Engineer: Two chains are on the table. The target is an NTF2-fold immunity protein from Weeksellaceae, of the kind that protects bacteria against a polymorphic toxin: MKKVIQIFILLFFTNTFCQTKSPELARARKFVEISLNNETLHNVIVKKTRNHLFDKRTIIGIAESALFQIYGKANIIKQKPYKTYRVNNFWLIEGSQKKNEIGGVFQIIIDDRTGEIKRMTHGK
The binder is a nanobody of 125 residues, and it starts as: QVQLVETGGGLVQAGGSLRLSCAASGRTFSDIIMAWFRQAPGTEREFVALINSDGVTKYADSVKGRFVISRDNDKNMAYLQMNSLKSEDTAIYYCGAQYFAPISEEHVYRGRFYWGQGTQVTVSS

This is the structural model for those sequences.
Amino acid sequence: MKKVIQIFILLFFTNTFCQTKSPELARARKFVEISLNNETLHNVIVKKTRNHLFDKRTIIGIAESALFQIYGKANIIKQKPYKTYRVNNFWLIEGSQKKNEIGGVFQIIIDDRTGEIKRMTHGK
Amino acid sequence: QVQLVETGGGLVQAGGSLRLSCAASGRTFSDIIMAWFRQAPGTEREFVALINSDGVTKYADSVKGRFVISRDNDKNMAYLQMNSLKSEDTAIYYCGAQYFAPISEEHVYRGRFYWGQGTQVTVSS
Repeated sequence: MKKVIQIFILLFFTNTFCQTKSPELARARKFVEISLNNETLHNVIVKKTRNHLFDKRTIIGIAESALFQIYGKANIIKQKPYKTYRVNNFWLIEGSQKKNEIGGVFQIIIDDRTGEIKRMTHGK
Repeated sequence: QVQLVETGGGLVQAGGSLRLSCAASGRTFSDIIMAWFRQAPGTEREFVALINSDGVTKYADSVKGRFVISRDNDKNMAYLQMNSLKSEDTAIYYCGAQYFAPISEEHVYRGRFYWGQGTQVTVSS
């Protein structure tokens, strides 16, 4: 009885300790780093900029302006609510996939300093 | 290759107006986002306004209600009408254009951002 209880408590502790507090942010950071193929790290001569150049509403507007033209407005709007992450000097914005919808979601990486779109993709 | 040339900068008294123009050449205007940025001495480049090919606009809070961005796709031109100018608006104004190109497959794209040389706007009191 006591040994079994201790095992369950230990397993619960290790499982909780192994969980990250922000797995979505960790995934977003890795995706941005892989997508940019370390080019941003090699080409960054400028120090980290001030907080951020664009507010979230403006950055979503930039994203939609590009996504609507390339992937179609109706297709992008159906993927709301968007997931938005800030990774260093970049924004990652992703669509959400609804139940019973086919096709992937969009992903877009925007440089917070210039509004330049570093990568734009859409799943199939 | 895209080239951007800004015109219309100059010296103006506070409360006055200026109209900046940006001429794009080298590619057609379709499917691009045009933008204006500015940079004052000792500061980083600041977003001012953008307009997409469908006419959707966005503005920095510091210029809302005073500046108006527009475009003429037939002439490959973008414009920035600057009204009620303040000394804080003194800067070099840069036109930017962002084209989209596929990277490897037809559903993966990146932006290619091109800058003009800039035009000086000086607002005196």
Which part of the target does it face, and how are residues counted?

Analyst: It faces a helical stretch of the target, R57 to Y71, beside a strand, K118 to T121, with loops around R50 to D55 and R113 to I117. The surface mixes greasy residues (I62, I70, M120), small or polar ones (S65, A66, Q69) and charges of both signs (R57, K118 and R119 against D55 and E116). Numbers run straight along each chain, so they are not a standard antibody scheme. Structures and outcomes here all come from model predictions; none is an experimental result.

Engineer: Round one tries Y109L/G111D, two replacements in the binder's CDR3. What happens?

Analyst: Computed binding goes down sharply, so the starting design remains the current lead. There, the binder's Y109 packs on the target's I70, Y71 and M120 and pairs backbone to backbone with M120, while G111 pairs the same way with I117. With both replaced, the model finds no dependable placement. Leucine is greasy but lacks tyrosine's aromatic ring, and aspartate adds a charge; either could contribute.

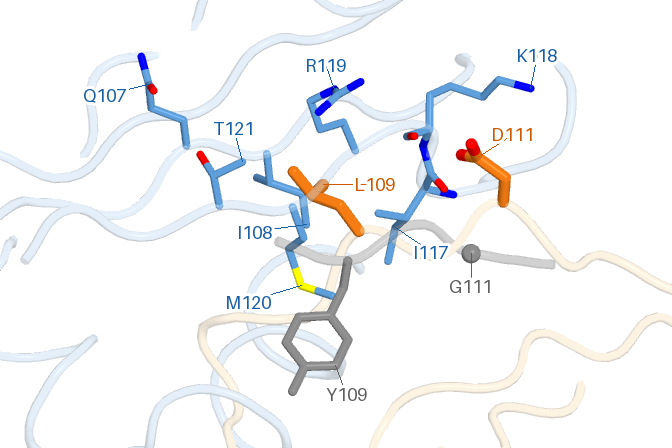
Y109L/G111D laid onto the earlier design's pose, old side chains gray, new ones orange and target residues blue, including I117, K118 and M120. In every panel, a dashed line is a polar contact in that particular model; the text follows the consensus of the predictions, so the two can differ.

Engineer: Next is L50S/S53E, both in CDR2.

Analyst: Down again, and by a lot; the current lead is unchanged. The binder's L50 packs on the target's I62, and S53 hydrogen-bonds to Q69. The variant gives no trustworthy pose to compare. Serine offers I62 little greasy surface, a likely part of the loss, though the larger, charged glutamate arrives in the same round.

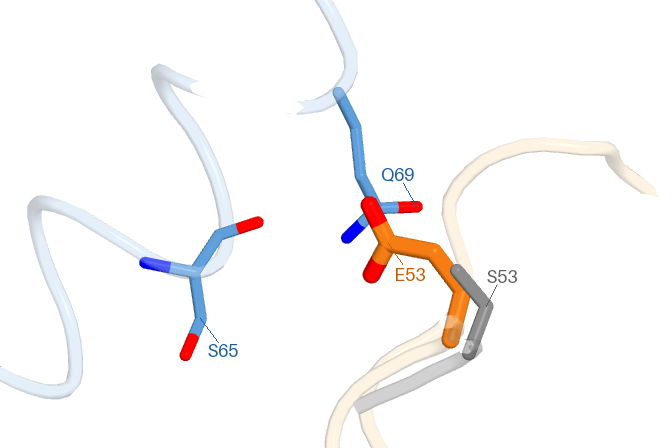
The S53E replacement laid onto the earlier design's pose, with the target's S65 and Q69.

Engineer: Round three joins S53N/D54F in CDR2 with F113I at the far end of CDR3.

Analyst: Computed binding goes up plainly, and this triple becomes the current lead. The binder's N53 now packs on the target's Q69 instead of hydrogen-bonding to it. F54 packs there too, where D54 had no steady partner. At 113, the phenylalanine's backbone hydrogen bond to E116 is lost, but isoleucine packs on T114 and E116. The added contact from F54 is a plausible source of the gain, but the three are not tested apart.

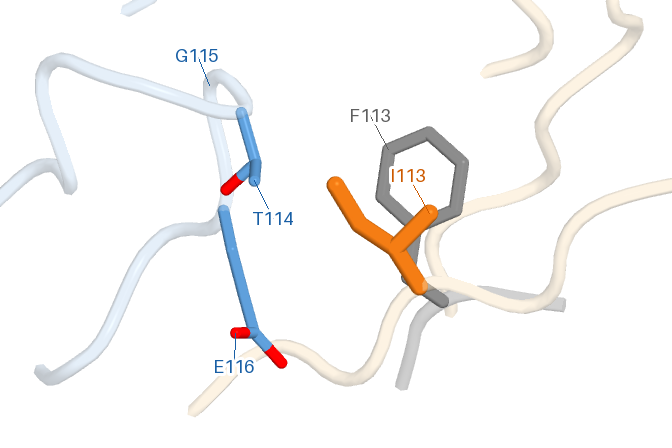
The F113I replacement beside the target's T114, G115 and E116.

Engineer: On that lead, what does H107Y/G111R do in CDR3?

Analyst: It costs a great deal of computed binding, so the triple stays in front. H107 uses its backbone to hydrogen-bond to the target's Y71, and G111 pairs with I117 through backbone on both sides. The variant has no reliable pose. Arginine puts bulk and positive charge where glycine has no side chain, near the target's K118, which may hurt; the tyrosine's share is unknown.

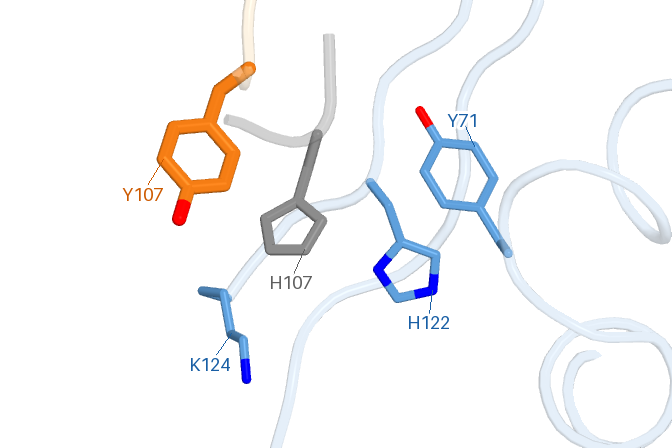
H107Y laid onto the earlier design's pose, with the target's Y71, H122 and K124.

Engineer: Now Y109I/R112S, also in CDR3.

Analyst: Computed binding falls heavily, and the current lead holds. Y109 has the same packing on I70, Y71 and M120 as before, whereas R112 makes only light contact with the target's E116. Isoleucine, like leucine earlier, is greasy without being aromatic, which hints that the ring matters. Serine also removes a positive charge near E116, so the blame can't be assigned.

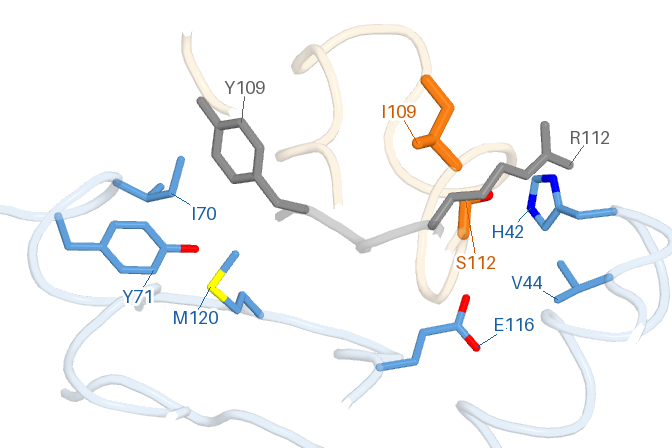
Y109I/R112S laid onto the earlier design's pose, with target residues including I70, Y71, E116 and M120.

Engineer: Round six keeps to that stretch with V108K/Y109D.

Analyst: Another steep drop in computed binding; neither replacement is kept. The binder's V108 packs on the target's R119 and T121, next to Y109's greasy patch. Lysine would bring positive charge towards R119, and aspartate would set a negative charge against I70 and M120. Both look unfavorable, but the model offers no settled pose that shows which matters more.

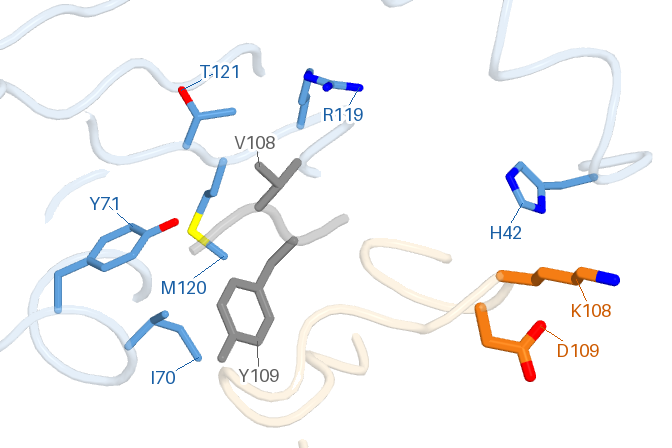
V108K/Y109D laid onto the earlier design's pose, with target residues including I70, Y71, R119 and M120.

Engineer: What about F100S/R112Y, still in CDR3?

Analyst: Computed binding drops far below the current lead, which carries on. F100 packs on the target's A66, I117 and M120; R112 only grazes E116. Serine is small and polar, so it probably gives up much of that greasy contact. Tyrosine at 112 removes the positive charge, as serine did there, and its effect isn't separated.

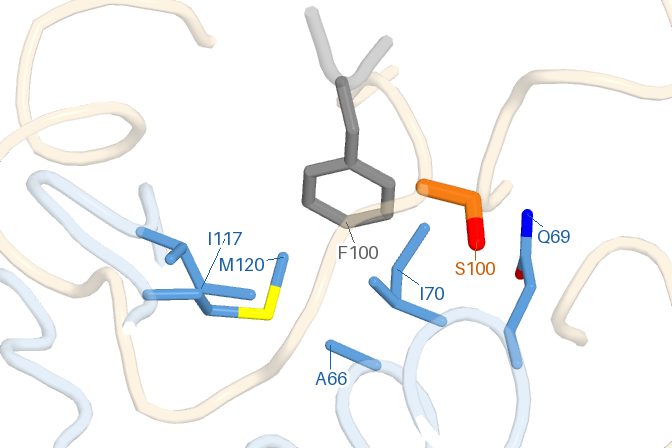
F100S laid onto the earlier design's pose, with target residues including A66, I70, I117 and M120.

Engineer: Round eight spreads out: I33W in CDR1, N52T in CDR2 and R110Y in CDR3.

Analyst: The prediction is much weaker binding, and the current lead stays. I33 packs on the target's S65 and A66, and N52's side chain hydrogen-bonds to the backbone of S65. R110 has slight contact with I117 and K118. Tryptophan is much larger than isoleucine and may crowd those small residues, but with three replacements and no firm pose, that is only a guess.

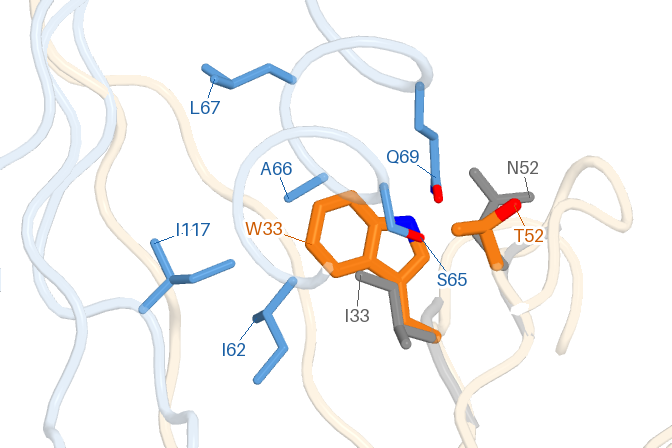
I33W/N52T laid onto the earlier design's pose, with target residues including I62, S65, A66 and Q69.

Engineer: Then F54G in CDR2 with Q98L at the start of CDR3.

Analyst: Computed binding goes down by a wide margin; F54 and Q98 both stay. Here the new contacts can be read. G54 has no steady partner, so the packing on the target's Q69 is gone. Q98's side chain had hydrogen-bonded to the backbone of G115 and I117; L98 packs on A66 and I117 instead. F100 also loses its contact with I117. Leucine's side chain cannot hydrogen-bond, a likely cost alongside the lost ring at 54.

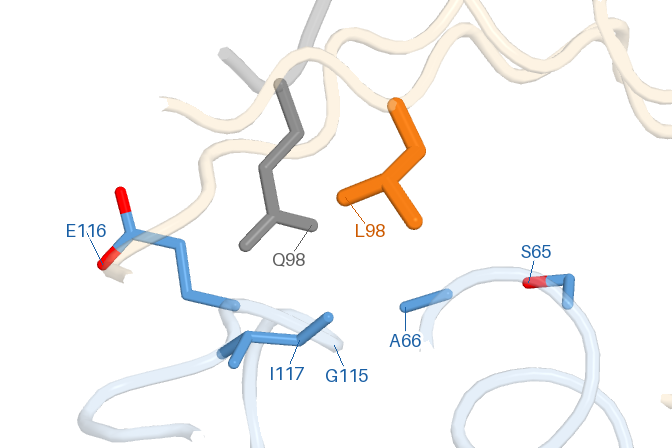
The Q98L replacement with the target's S65, A66, G115, E116 and I117.

Engineer: Round ten puts F54V in CDR2 with R110E/G111S in CDR3.

Analyst: This one sinks too, by a large amount, and the current lead is untouched. Valine is smaller than phenylalanine and has no ring to lay on Q69, which may matter as it may have with glycine. Glutamate at 110 looks compatible with the target's K118 on charge alone, yet the group still fails. Without a dependable pose, the part played by serine at 111 stays open.

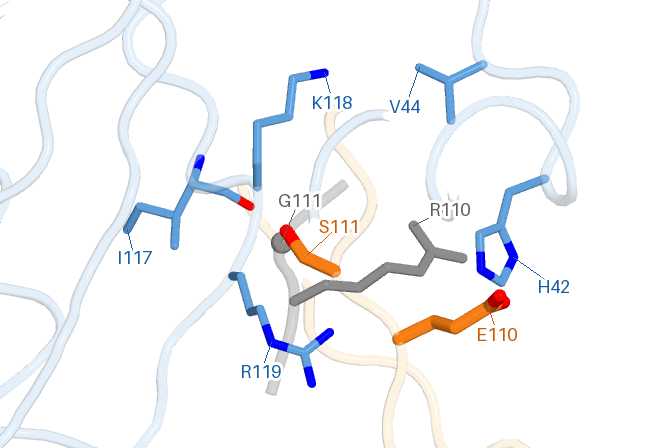
R110E/G111S laid onto the earlier design's pose, with target residues including I117, K118 and R119.

Engineer: And S30N in CDR1, L50I in CDR2 and V108F in CDR3 together?

Analyst: Computed binding is far lower, so none of the three is carried forward. S30 sits lightly by the target's Q69, L50 packs on I62, and V108 packs on R119 and T121. Isoleucine is close to leucine in size and greasiness, so phenylalanine's extra bulk at 108 is the more obvious suspect. The contacts don't settle it.

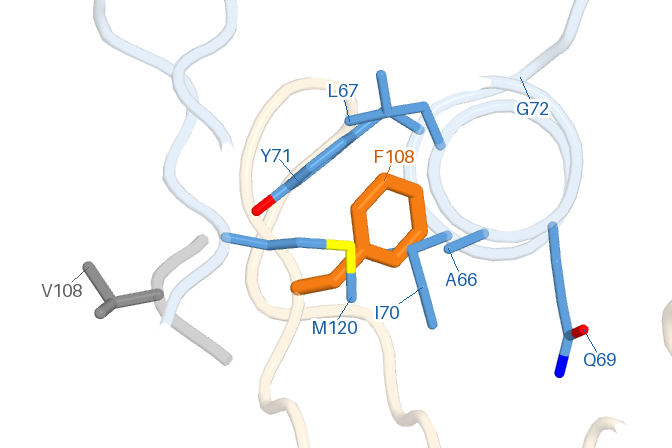
V108F laid onto the earlier design's pose, with target residues including I70, Y71 and M120.

Engineer: Round twelve pairs N53H in CDR2 with R112N in CDR3.

Analyst: A large fall in computed binding, with N53 and R112 both retained. N53 packs on the target's Q69, and R112 is lightly placed by E116. Asparagine is the third residue at 112 to remove the positive charge near E116, after serine and tyrosine. That loss may matter, though every test came with a partner, here a bulkier histidine.

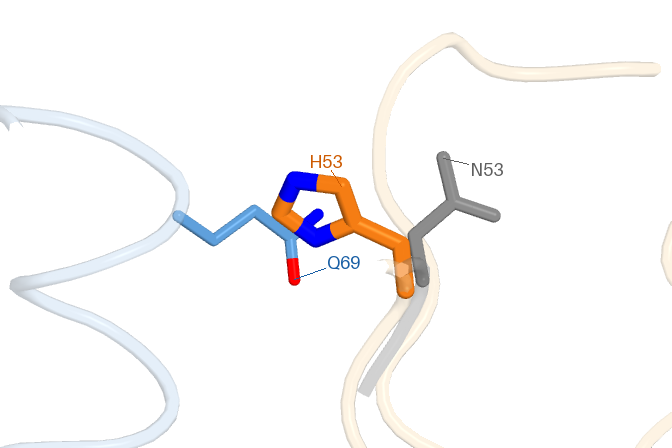
N53H laid onto the earlier design's pose, with the target's Q69.

Engineer: Next, F29I in CDR1 and F100I in CDR3.

Analyst: Computed binding goes up plainly, and the pair joins the current lead. Position 29 has no steady target contact before or after. I100 packs on the target's A66 and I70, where F100 had packed on A66, I117 and M120. R110 also comes near K118, a like-charge pairing. These contacts don't explain the gain, but isoleucine does keep position 100 greasy, as serine did not.

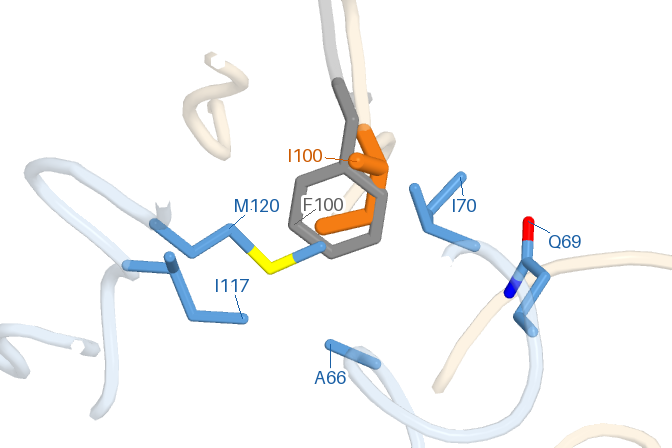
The F100I replacement with target residues including A66, I70, I117 and M120.

Engineer: From the new lead, Q98G/I113F, at the two ends of CDR3?

Analyst: Binding is predicted to be much weaker, and the lead does not change. Glycine has no side chain to replace Q98's hydrogen bonds to the backbone of G115 and I117, a probable loss. I113F restores the starting residue where isoleucine packs on T114 and E116. Its share can't be isolated.

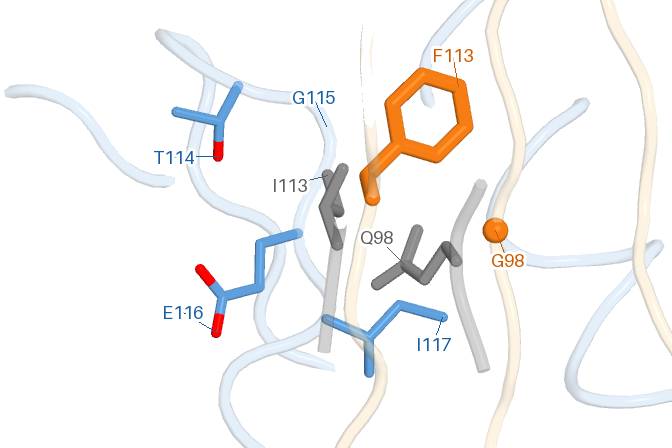
Q98G/I113F, with the target's T114, G115, E116 and I117.

Engineer: A milder swap, then: D31N in CDR1 with Q98N in CDR3.

Analyst: Even so, computed binding goes down steeply, and the lead keeps D31 and Q98. N31 retains the backbone hydrogen bond to the target's Q69. N98 still reaches the backbone of G115 but loses I117 and the packing on E116 and I117. Asparagine's shorter side chain probably explains that. I100 gains I117 and R110 moves off K118, yet neither change rescues the result.

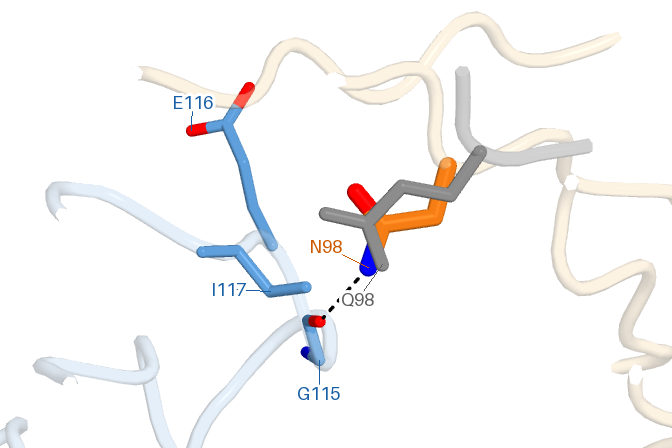
The Q98N replacement with the target's G115, E116 and I117.

Engineer: Finally, K58Y at the end of CDR2 with H107G in CDR3.

Analyst: Computed binding goes up plainly, so both are kept. K58 had packed on the target's T58; Y58 packs on R57, T58 and G61. H107 gives up backbone hydrogen bonds to Y71 and H122, and G107 has only loose contact nearby. Tyrosine's broader contact, without a positive charge beside R57, may outweigh that loss, though the two are not tested apart.

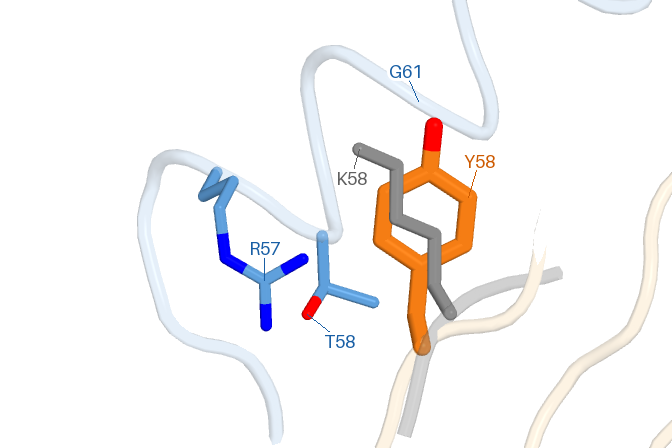
The K58Y replacement with the target's R57, T58 and G61.

Engineer: So where does the design end up?

Analyst: This last lead is the best overall, with computed binding far above the start: QVQLVETGGGLVQAGGSLRLSCAASGRTISDIIMAWFRQAPGTEREFVALINNFGVTYYADSVKGRFVISRDNDKNMAYLQMNSLKSEDTAIYYCGAQYIAPISEEGVYRGRIYWGQGTQVTVSS

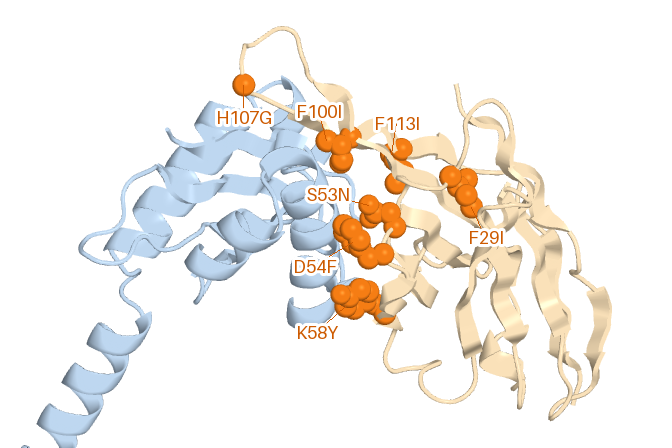
The whole final complex, target pale blue and binder pale orange, with side chains that differ from the start as orange spheres.

Engineer: What does this target want from a binder?

Analyst: The predictions favor a CDR3 that runs along the target's I117 to M120 strand. Keep tyrosine at 109, over I70, Y71 and M120: leucine, isoleucine and aspartate all accompany large losses. Keep glycine at 111, where aspartate, arginine and serine do too. Glutamine at 98 has the strongest case, since leucine, glycine and asparagine all fail and two of them visibly lose hydrogen bonds to the G115 and I117 backbone.

Around the helices, the predictions favor greasy side chains: leucine at 50 by I62, and isoleucine at 100 by A66. Phenylalanine at 54 suits the Q69 area better than glycine or valine, and tyrosine at 58 suits R57, T58 and G61. Avoid small polar residues at 50 and 100, added positive charge near R119, and removing arginine 112 by E116. Most of these replacements came in groups, so each lesson is a lean, not a proof, and whether the final design truly binds is unknown.